# A nanobody against a MerR family protein, substitution by substitution

The surface covered by this nanobody was mostly helical, with a loop near the target's N terminus at one side. It mixed leucines and aromatic rings with polar and charged side chains. The target was a MerR family DNA-binding protein from Cyanophyceae. None of these binders was made or assayed; structures and binding effects alike were computed.

Target sequence: MSAQDKKLFFIGQIAKLSGISITTIRYYEDLGLIKASGRTDSGFRQFSLKVLSYLEFIKQCQSFGLSLQEIKELFRIYDQQSTLTDETKRRLEDKILMLDNQIEALISLQAELKKLLSERINQ

Starting binder: EVQLVESGGGVVQPGGSLRLSCAASGFSFSNYMLYWYRQAAGIERELIASISKDSITVYVDSVKGRFTISRDNSENTMYLQMNSLRAEDTGLYYCAAERLFLNFFNPLIYWGQGTLVTVSS

The two are predicted to dock like this:
């Protein structure tokens, strides 16, 4: 897929597409969560579209309650792919259990909302 | 089965217009980043237009002002309105879709098979 990602975009275009502010994108870069692909002669940051996947991952993981440090740890683990320590495996198992509990809660809420709608419509 | 199917390609004179469509089946466009790519003979496929799930658009300079990408999530269809066509716009036009969160773990871009646009006298 790297051939399709040769086009580079300015930070403002990435902010528009991702819905994440330029300031926040710079903050993520300062933290090492993302990297610019290069700079123009004038010093403006340029990014490949691959950065959109990183930005969406960060956004979704924060919505699930992960800290930026935890997300950085996941990036390190994933970039190394074939290297899982017992500690890393345990952390992933804990996050999976947390997600399972959240899914159960959401399913219960959905069921209650459907019940409320049915009761209003039948009145 | 997941499918993207492009349509609307054809032969047109320079300065003419075409409207391409990309219809999805087997999944909903709602949370997808959508793209149009084109490929001229002997050249790598190039991105020309992008549209976010919130209908924010970005274009490459060569098509900006002439092409308009849009989406209709209720019809599960994306469009490319191509105006002021030039000979260099000749090529195979592909739609593509990706769900950005899932692509972090397992890069997956759905591709159409392409629709041919020929701009000639």

Numbering runs sequentially along each chain and follows no antibody scheme. Every substitution was in the binder, and each mutant was built from and compared with the working design, the best so far.

## 1. p.Leu100Ile and p.Asn106Asp

In CDR3, the third binding loop, Leu100 lay against target Leu52, Ser53 and Glu56, while Asn106 had no steady partner. The pair brought a large predicted loss. The mutant could not be placed reliably, so contacts did not reveal whether altered branching or added charge was responsible.

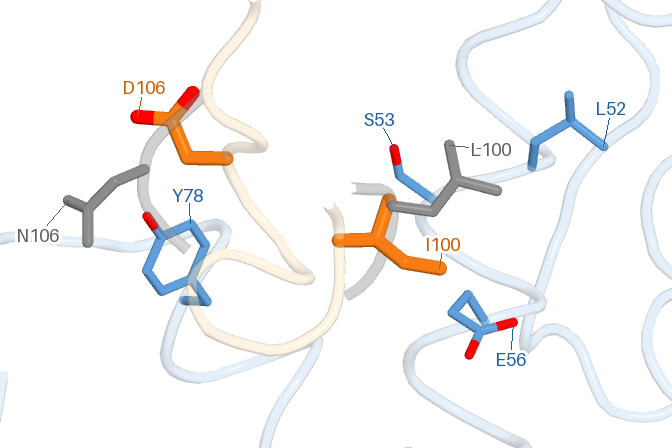
Substitutions p.Leu100Ile and p.Asn106Asp on the earlier pose, with old side chains gray, new ones orange, and target Leu52, Ser53, Glu56 and Tyr78 blue. The close-ups each come from a single predicted structure, whose polar contacts are dashed; the text goes by what most predictions agree on, which may be fewer bonds.

## 2. p.Met33Leu

Met33 in CDR1 touched target Leu17. With leucine there, computed binding went down, and the binding geometry became uncertain. Both residues are hydrophobic, so methionine's flexible, unbranched shape may have fitted better.

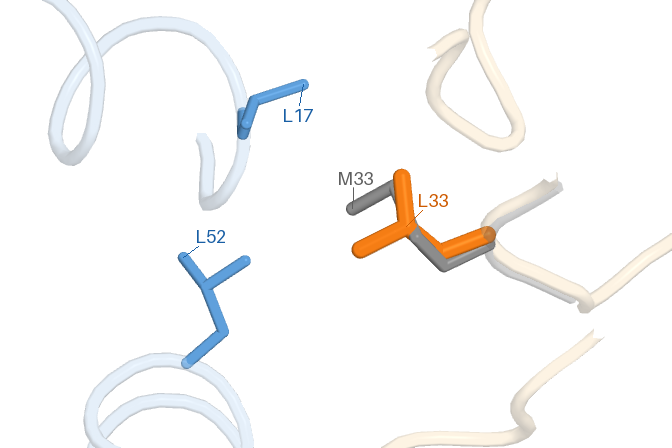
Substitution p.Met33Leu beside target Leu17 and Leu52.

## 3. p.Ile56Trp and p.Phe104Asn

Ile56 in CDR2 rested on target Lys16, and Phe104 in CDR3 sat among target Tyr54, Phe57, Phe75 and Tyr78. The combination was predicted to be strongly deleterious. No dependable arrangement emerged. A small polar amide probably suited that aromatic cluster poorly, though the tryptophan could have contributed.

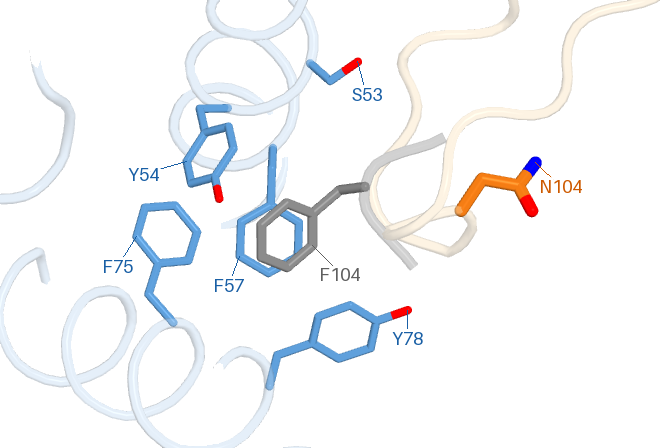
Substitution p.Phe104Asn on the earlier pose, with target Ser53, Tyr54, Phe57, Phe75 and Tyr78.

## 4. p.Ile56Pro and p.Asn103Asp

Binder Ile56 contacted target Lys16, while Asn103 in CDR3 only grazed target Ser53. Computed binding went down sharply, leaving no trustworthy placement. Proline may have distorted CDR2, or aspartate may have been costly to strip of water.

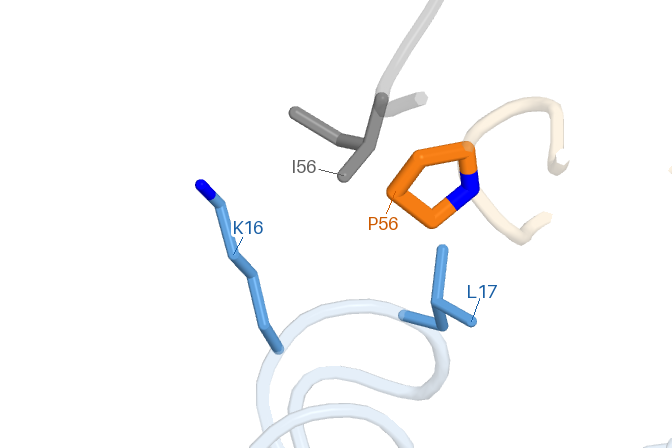
Substitution p.Ile56Pro beside target Lys16 and Leu17.

## 5. p.Ile56Tyr

Binder Ile56, the neighbor of target Lys16, was replaced alone. The result was a predicted gain, and this mutant became the working design. Tyr56 kept the same partner, perhaps offering a broader face to the lysine's hydrocarbon stem.

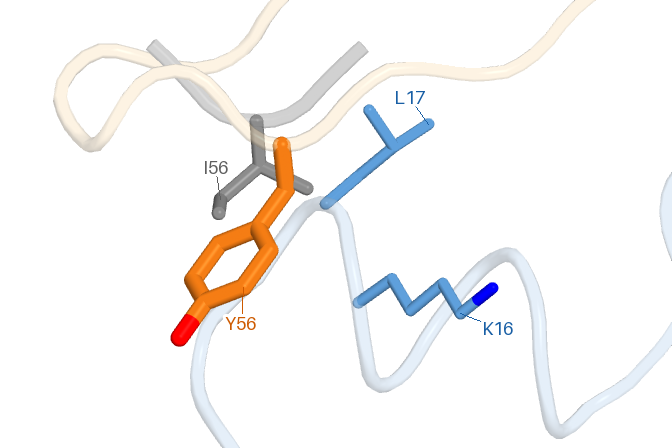
Substitution p.Ile56Tyr beside target Lys16 and Leu17.

## 6. p.Val58His

Val58 in CDR2 nestled against target Phe9, Gln13 and Leu17. Histidine was predicted to destabilize the complex. It still touched Phe9 and Gln13 and hydrogen-bonded to the latter, but both it and binder Ser50 lost target Leu17. The new bond apparently did not repay the lost packing.

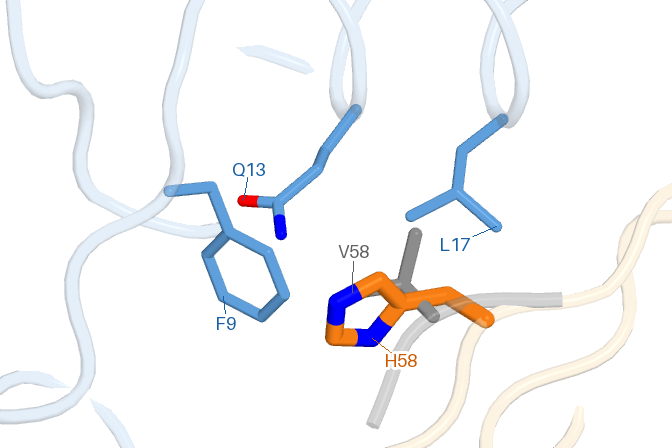
Substitution p.Val58His with target Phe9, Gln13 and Leu17.

## 7. p.Tyr35Phe and p.Phe101Tyr

Tyr35 in CDR1 met target Leu49, and Phe101 in CDR3 met target Phe57 and Gln60. Removing one hydroxyl and adding another produced a large predicted loss. The modelled complex was too uncertain to show which mattered.

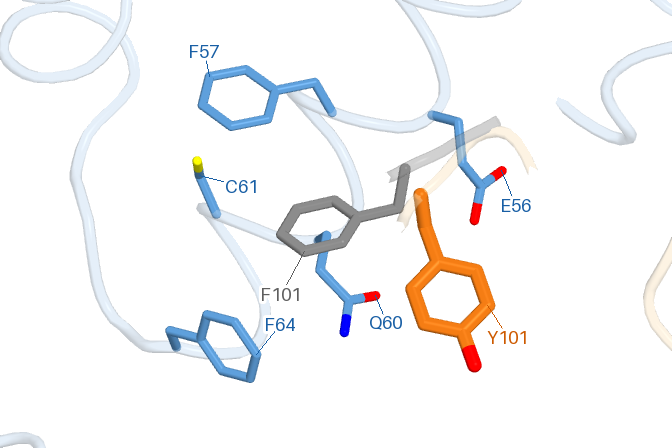
Substitution p.Phe101Tyr with target Glu56, Phe57, Gln60, Cys61 and Phe64.

## 8. p.Ser50Thr and p.Phe104Ile

Ser50 in CDR2 touched target Leu17, while binder Phe104 occupied the aromatic cluster. Computed binding went up, and both substitutions entered the working design. Thr50 stayed on Leu17. Ile104 contacted target Ser53, Tyr54, Phe57 and Phe75 but not Tyr78, and binder Leu102 reached target Phe57. Threonine's extra methyl group or a resettled CDR3 could have explained the gain.

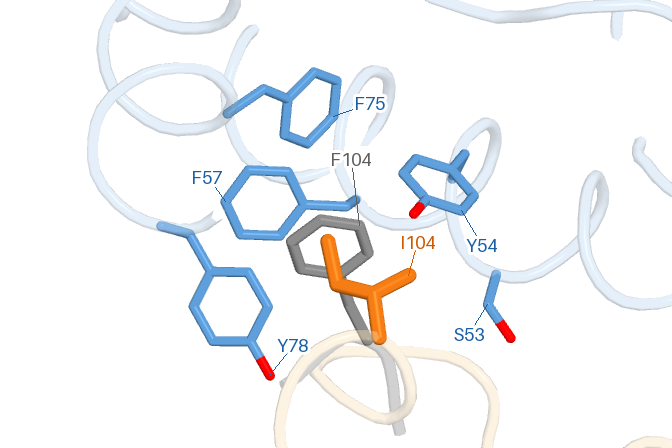
Substitution p.Phe104Ile with target Ser53, Tyr54, Phe57, Phe75 and Tyr78.

## 9. p.Tyr56Ile and p.Phe101Gly

Binder Tyr56 lay on target Lys16, and binder Phe101 on target Phe57, Gln60 and Phe64. The pair was predicted to be neutral and was not kept. Ile56 touched target Lys16 and Leu17, while Gly101 merely brushed the surface. Binder Leu102 and Phe105 gained target Gln60 and Phe75, respectively, but binder Ser52 left Leu17 and binder Lys53 lost its salt bridge to target Glu56. These shifts may have cancelled out.

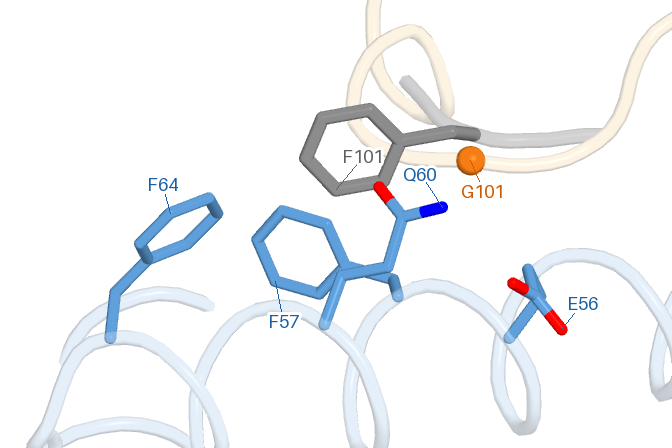
Substitution p.Phe101Gly with target Glu56, Phe57, Gln60 and Phe64.

## 10. p.Leu100His and p.Ile109Leu

In CDR3, Leu100 covered target Leu52, Ser53 and Glu56, whereas Ile109 made no lasting contact. A predicted loss followed. His100 kept those partners and Leu109 gained none. Binder Tyr56 reached target Leu17, but binder Leu47, Thr50 and Lys53 lost target Phe9, Leu17 and Glu56, respectively, suggesting a less favorable seating overall.

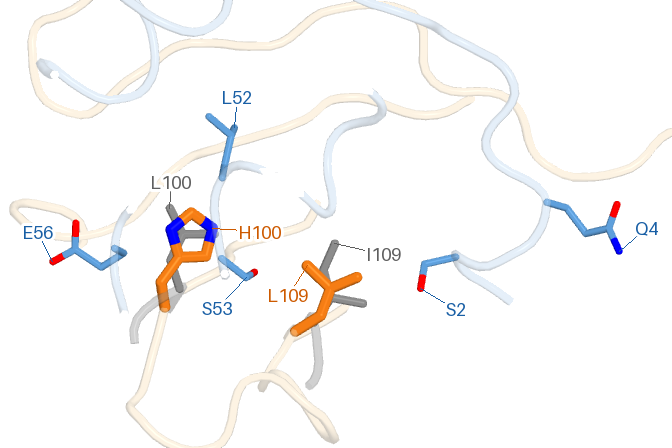
Substitutions p.Leu100His and p.Ile109Leu with target Ser2, Gln4, Leu52, Ser53 and Glu56.

## 11. p.Leu102Phe and p.Ile104Leu

Both CDR3 residues touched target Phe57, and Ile104 also met target Ser53, Tyr54 and Phe75. The mutant was predicted to be deleterious. Leu104 retained those partners, but Phe102 found no steady contact. Binder Phe101 lost target Phe64, and binder Phe105 lost its backbone hydrogen bond to target Tyr78. The bulkier ring at 102 may have disturbed the loop.

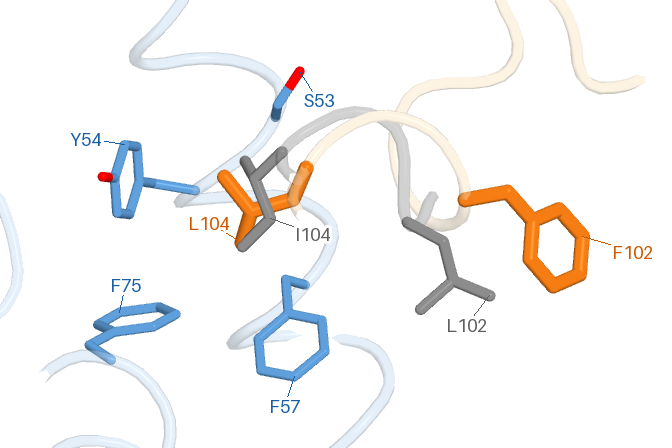
Substitutions p.Ile104Leu and p.Leu102Phe with target Ser53, Tyr54, Phe57 and Phe75.

## 12. p.Thr57Ala, p.Phe101Gly and p.Ile104Phe

Thr57 in CDR2 skimmed target Lys16. Binder Phe101 contacted target Phe57, Gln60 and Phe64, and binder Ile104 sat in the aromatic cluster. Together the substitutions were predicted to stabilize the complex, and all were carried forward.

Ala57 had no steady partner and Gly101 made only glancing contact, while Phe104 regained target Tyr78. Binder Leu102 formed a backbone hydrogen bond to target Gln60, although binder Phe105 lost its own to Tyr78. Binder Met33 gained target Leu52, and binder Tyr56 gained target Leu17. Glycine may have let CDR3 settle around the restored ring, but no substitution could be credited alone.

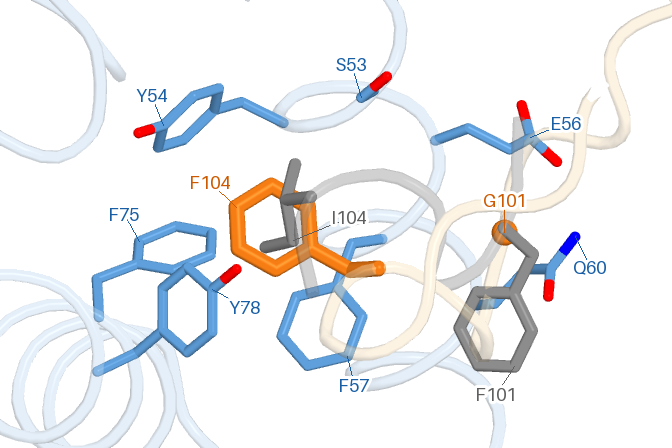
Substitutions p.Ile104Phe and p.Phe101Gly with target Ser53, Tyr54, Glu56, Phe57, Gln60, Phe75 and Tyr78.

## 13. p.Tyr56Asn and p.Phe104Leu

Binder Tyr56 spanned target Lys16 and Leu17, and binder Phe104 filled the aromatic cluster. Computed binding hardly moved, so the working design stood. Asn56 lost Leu17 and Leu104 lost target Tyr78. Binder Ala57 gained a backbone hydrogen bond to Lys16, possibly compensating, and binder Phe105 traded target Leu74 for Phe75.

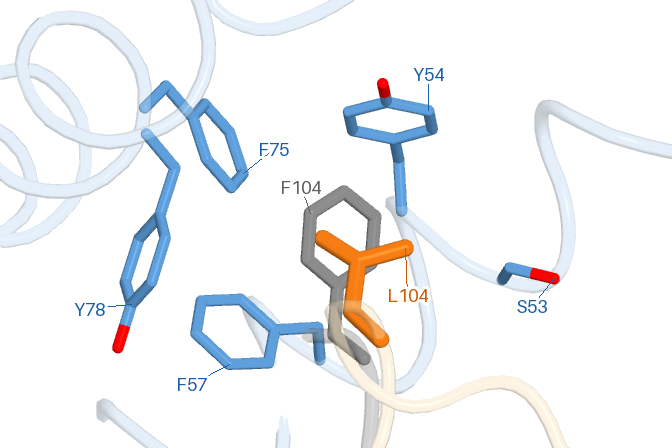
Substitution p.Phe104Leu with target Ser53, Tyr54, Phe57, Phe75 and Tyr78.

## 14. p.Phe105Val

Phe105 in CDR3 lay across target Phe57, Leu74 and Tyr78. Valine gave a predicted loss. It reached only Tyr78, and binder Leu102 lost target Cys61 and Phe64. The large ring probably both covered hydrophobic surface and braced the loop.

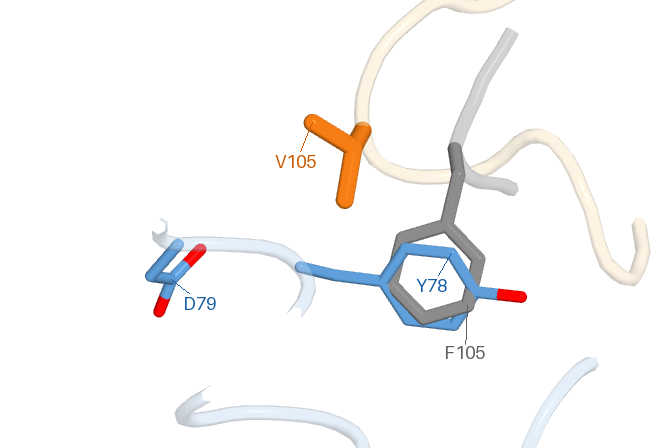
Substitution p.Phe105Val near target Tyr78 and Asp79, with the old binder laid onto the new pose.

## 15. p.Tyr56Trp and p.Val58Trp

In CDR2, Tyr56 touched target Lys16 and Leu17, and Val58 touched target Phe9 and Leu17. The tryptophans were predicted to be neutral and were not retained. Both lost Leu17 but kept their other partner, and Trp58 took over target Lys7 from binder Val60. Binder Lys53 also approached the like-charged target Lys59. Extra bulk seemingly just redistributed the contacts.

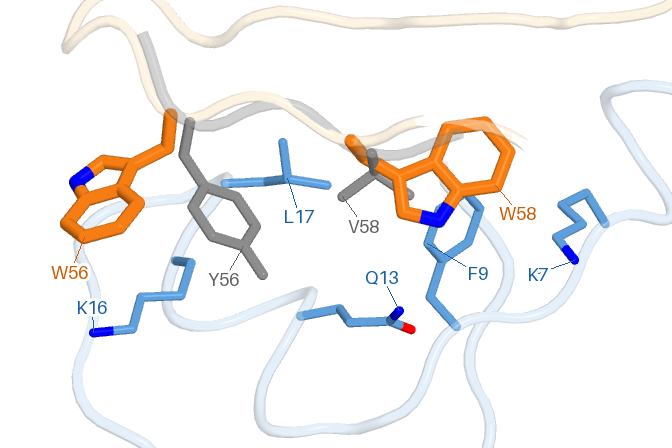
Substitutions p.Val58Trp and p.Tyr56Trp with target Lys7, Phe9, Gln13, Lys16 and Leu17.

## 16. p.Ser52Thr and p.Phe104Asn

Ser52 in CDR2 met target Leu17, while binder Phe104 engaged target Ser53 and the aromatic cluster. Computed binding went down steeply. Thr52 kept Leu17, but Asn104 held only target Phe57. Binder Thr50 lost Leu17, and binder Leu102 lost target Cys61 and Phe64. As in mutant 3, a polar residue among rings was the likely cause, though it was never tried alone.

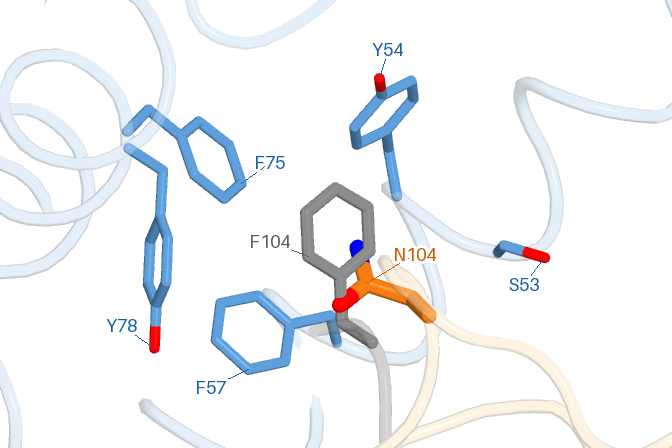
Substitution p.Phe104Asn with target Ser53, Tyr54, Phe57, Phe75 and Tyr78.

## 17. p.Ser52Arg, p.Leu102Thr and p.Phe105Tyr

Binder Ser52 touched target Leu17. Binder Leu102 lay against target Phe57, Gln60, Cys61 and Phe64, and binder Phe105 against target Phe57, Leu74 and Tyr78. The trio was predicted to destabilize the complex severely, and no convincing placement was found. Each substitution put a more polar group beside hydrophobic surface, so any could have contributed.

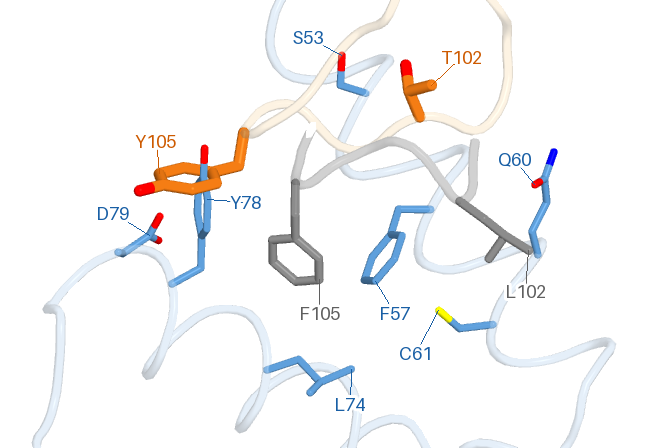
Substitutions p.Phe105Tyr and p.Leu102Thr on the earlier pose, with target Ser53, Phe57, Gln60, Cys61, Leu74, Tyr78 and Asp79.

## 18. p.Phe104Val and p.Phe105Val

These CDR3 rings together covered the target's aromatic cluster, Ser53 and Leu74. Shrinking both was predicted to be deleterious. Val104 lost target Phe75, and Val105 kept only target Tyr78. Binder Leu102 parted from target Gln60 and Cys61. A new hydrogen bond from binder Glu98 to target Ser53 apparently could not offset the shorter reach.

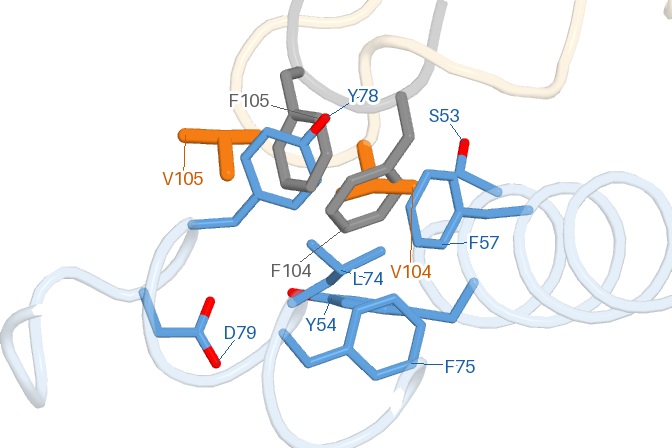
Substitutions p.Phe104Val and p.Phe105Val with target Ser53, Tyr54, Phe57, Leu74, Phe75, Tyr78 and Asp79.

## The final design

Mutant 12 was the best overall, with a large predicted gain over the start and an interface modelled with moderate confidence. It carried p.Ser50Thr, p.Ile56Tyr, p.Thr57Ala and p.Phe101Gly, with position 104 back to phenylalanine.

Final binder: EVQLVESGGGVVQPGGSLRLSCAASGFSFSNYMLYWYRQAAGIERELIATISKDSYAVYVDSVKGRFTISRDNSENTMYLQMNSLRAEDTGLYYCAAERLGLNFFNPLIYWGQGTLVTVSS

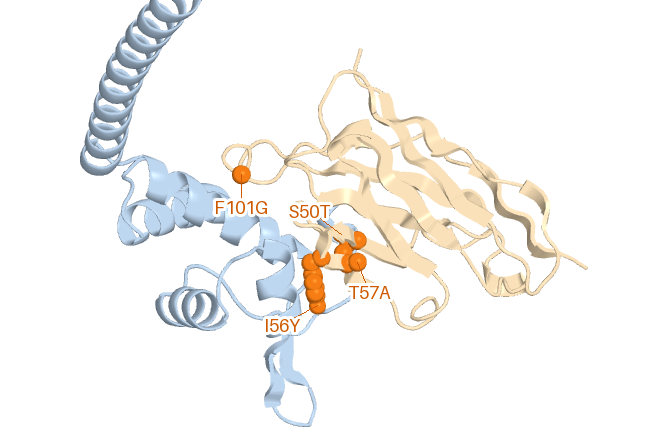
The final complex, with the target pale blue, the binder pale orange, and side chains that differ from the start as orange spheres.

## What this target wanted

The predictions favored a hydrophobic CDR3 over target Phe57 and its neighbors, carried by binder Leu100, Leu102, Phe104 and Phe105. Position 105 preferred phenylalanine to valine. Alongside other substitutions, 104 also accepted isoleucine or leucine, and 101 needed no side chain.

Around target Phe9, Lys16 and Leu17, the predictions favored compact binder residues at 50 and 52, valine over histidine at 58, and tyrosine over isoleucine at 56, a position that tolerated several residues in combination. Binder Met33 and Tyr35 covered target Leu52 and Leu49.

The predictions argued against leucine at binder position 33, against giving up hydrophobic packing for a hydrogen bond, and most strongly against combinations that put polar groups at 102, 104 or 105.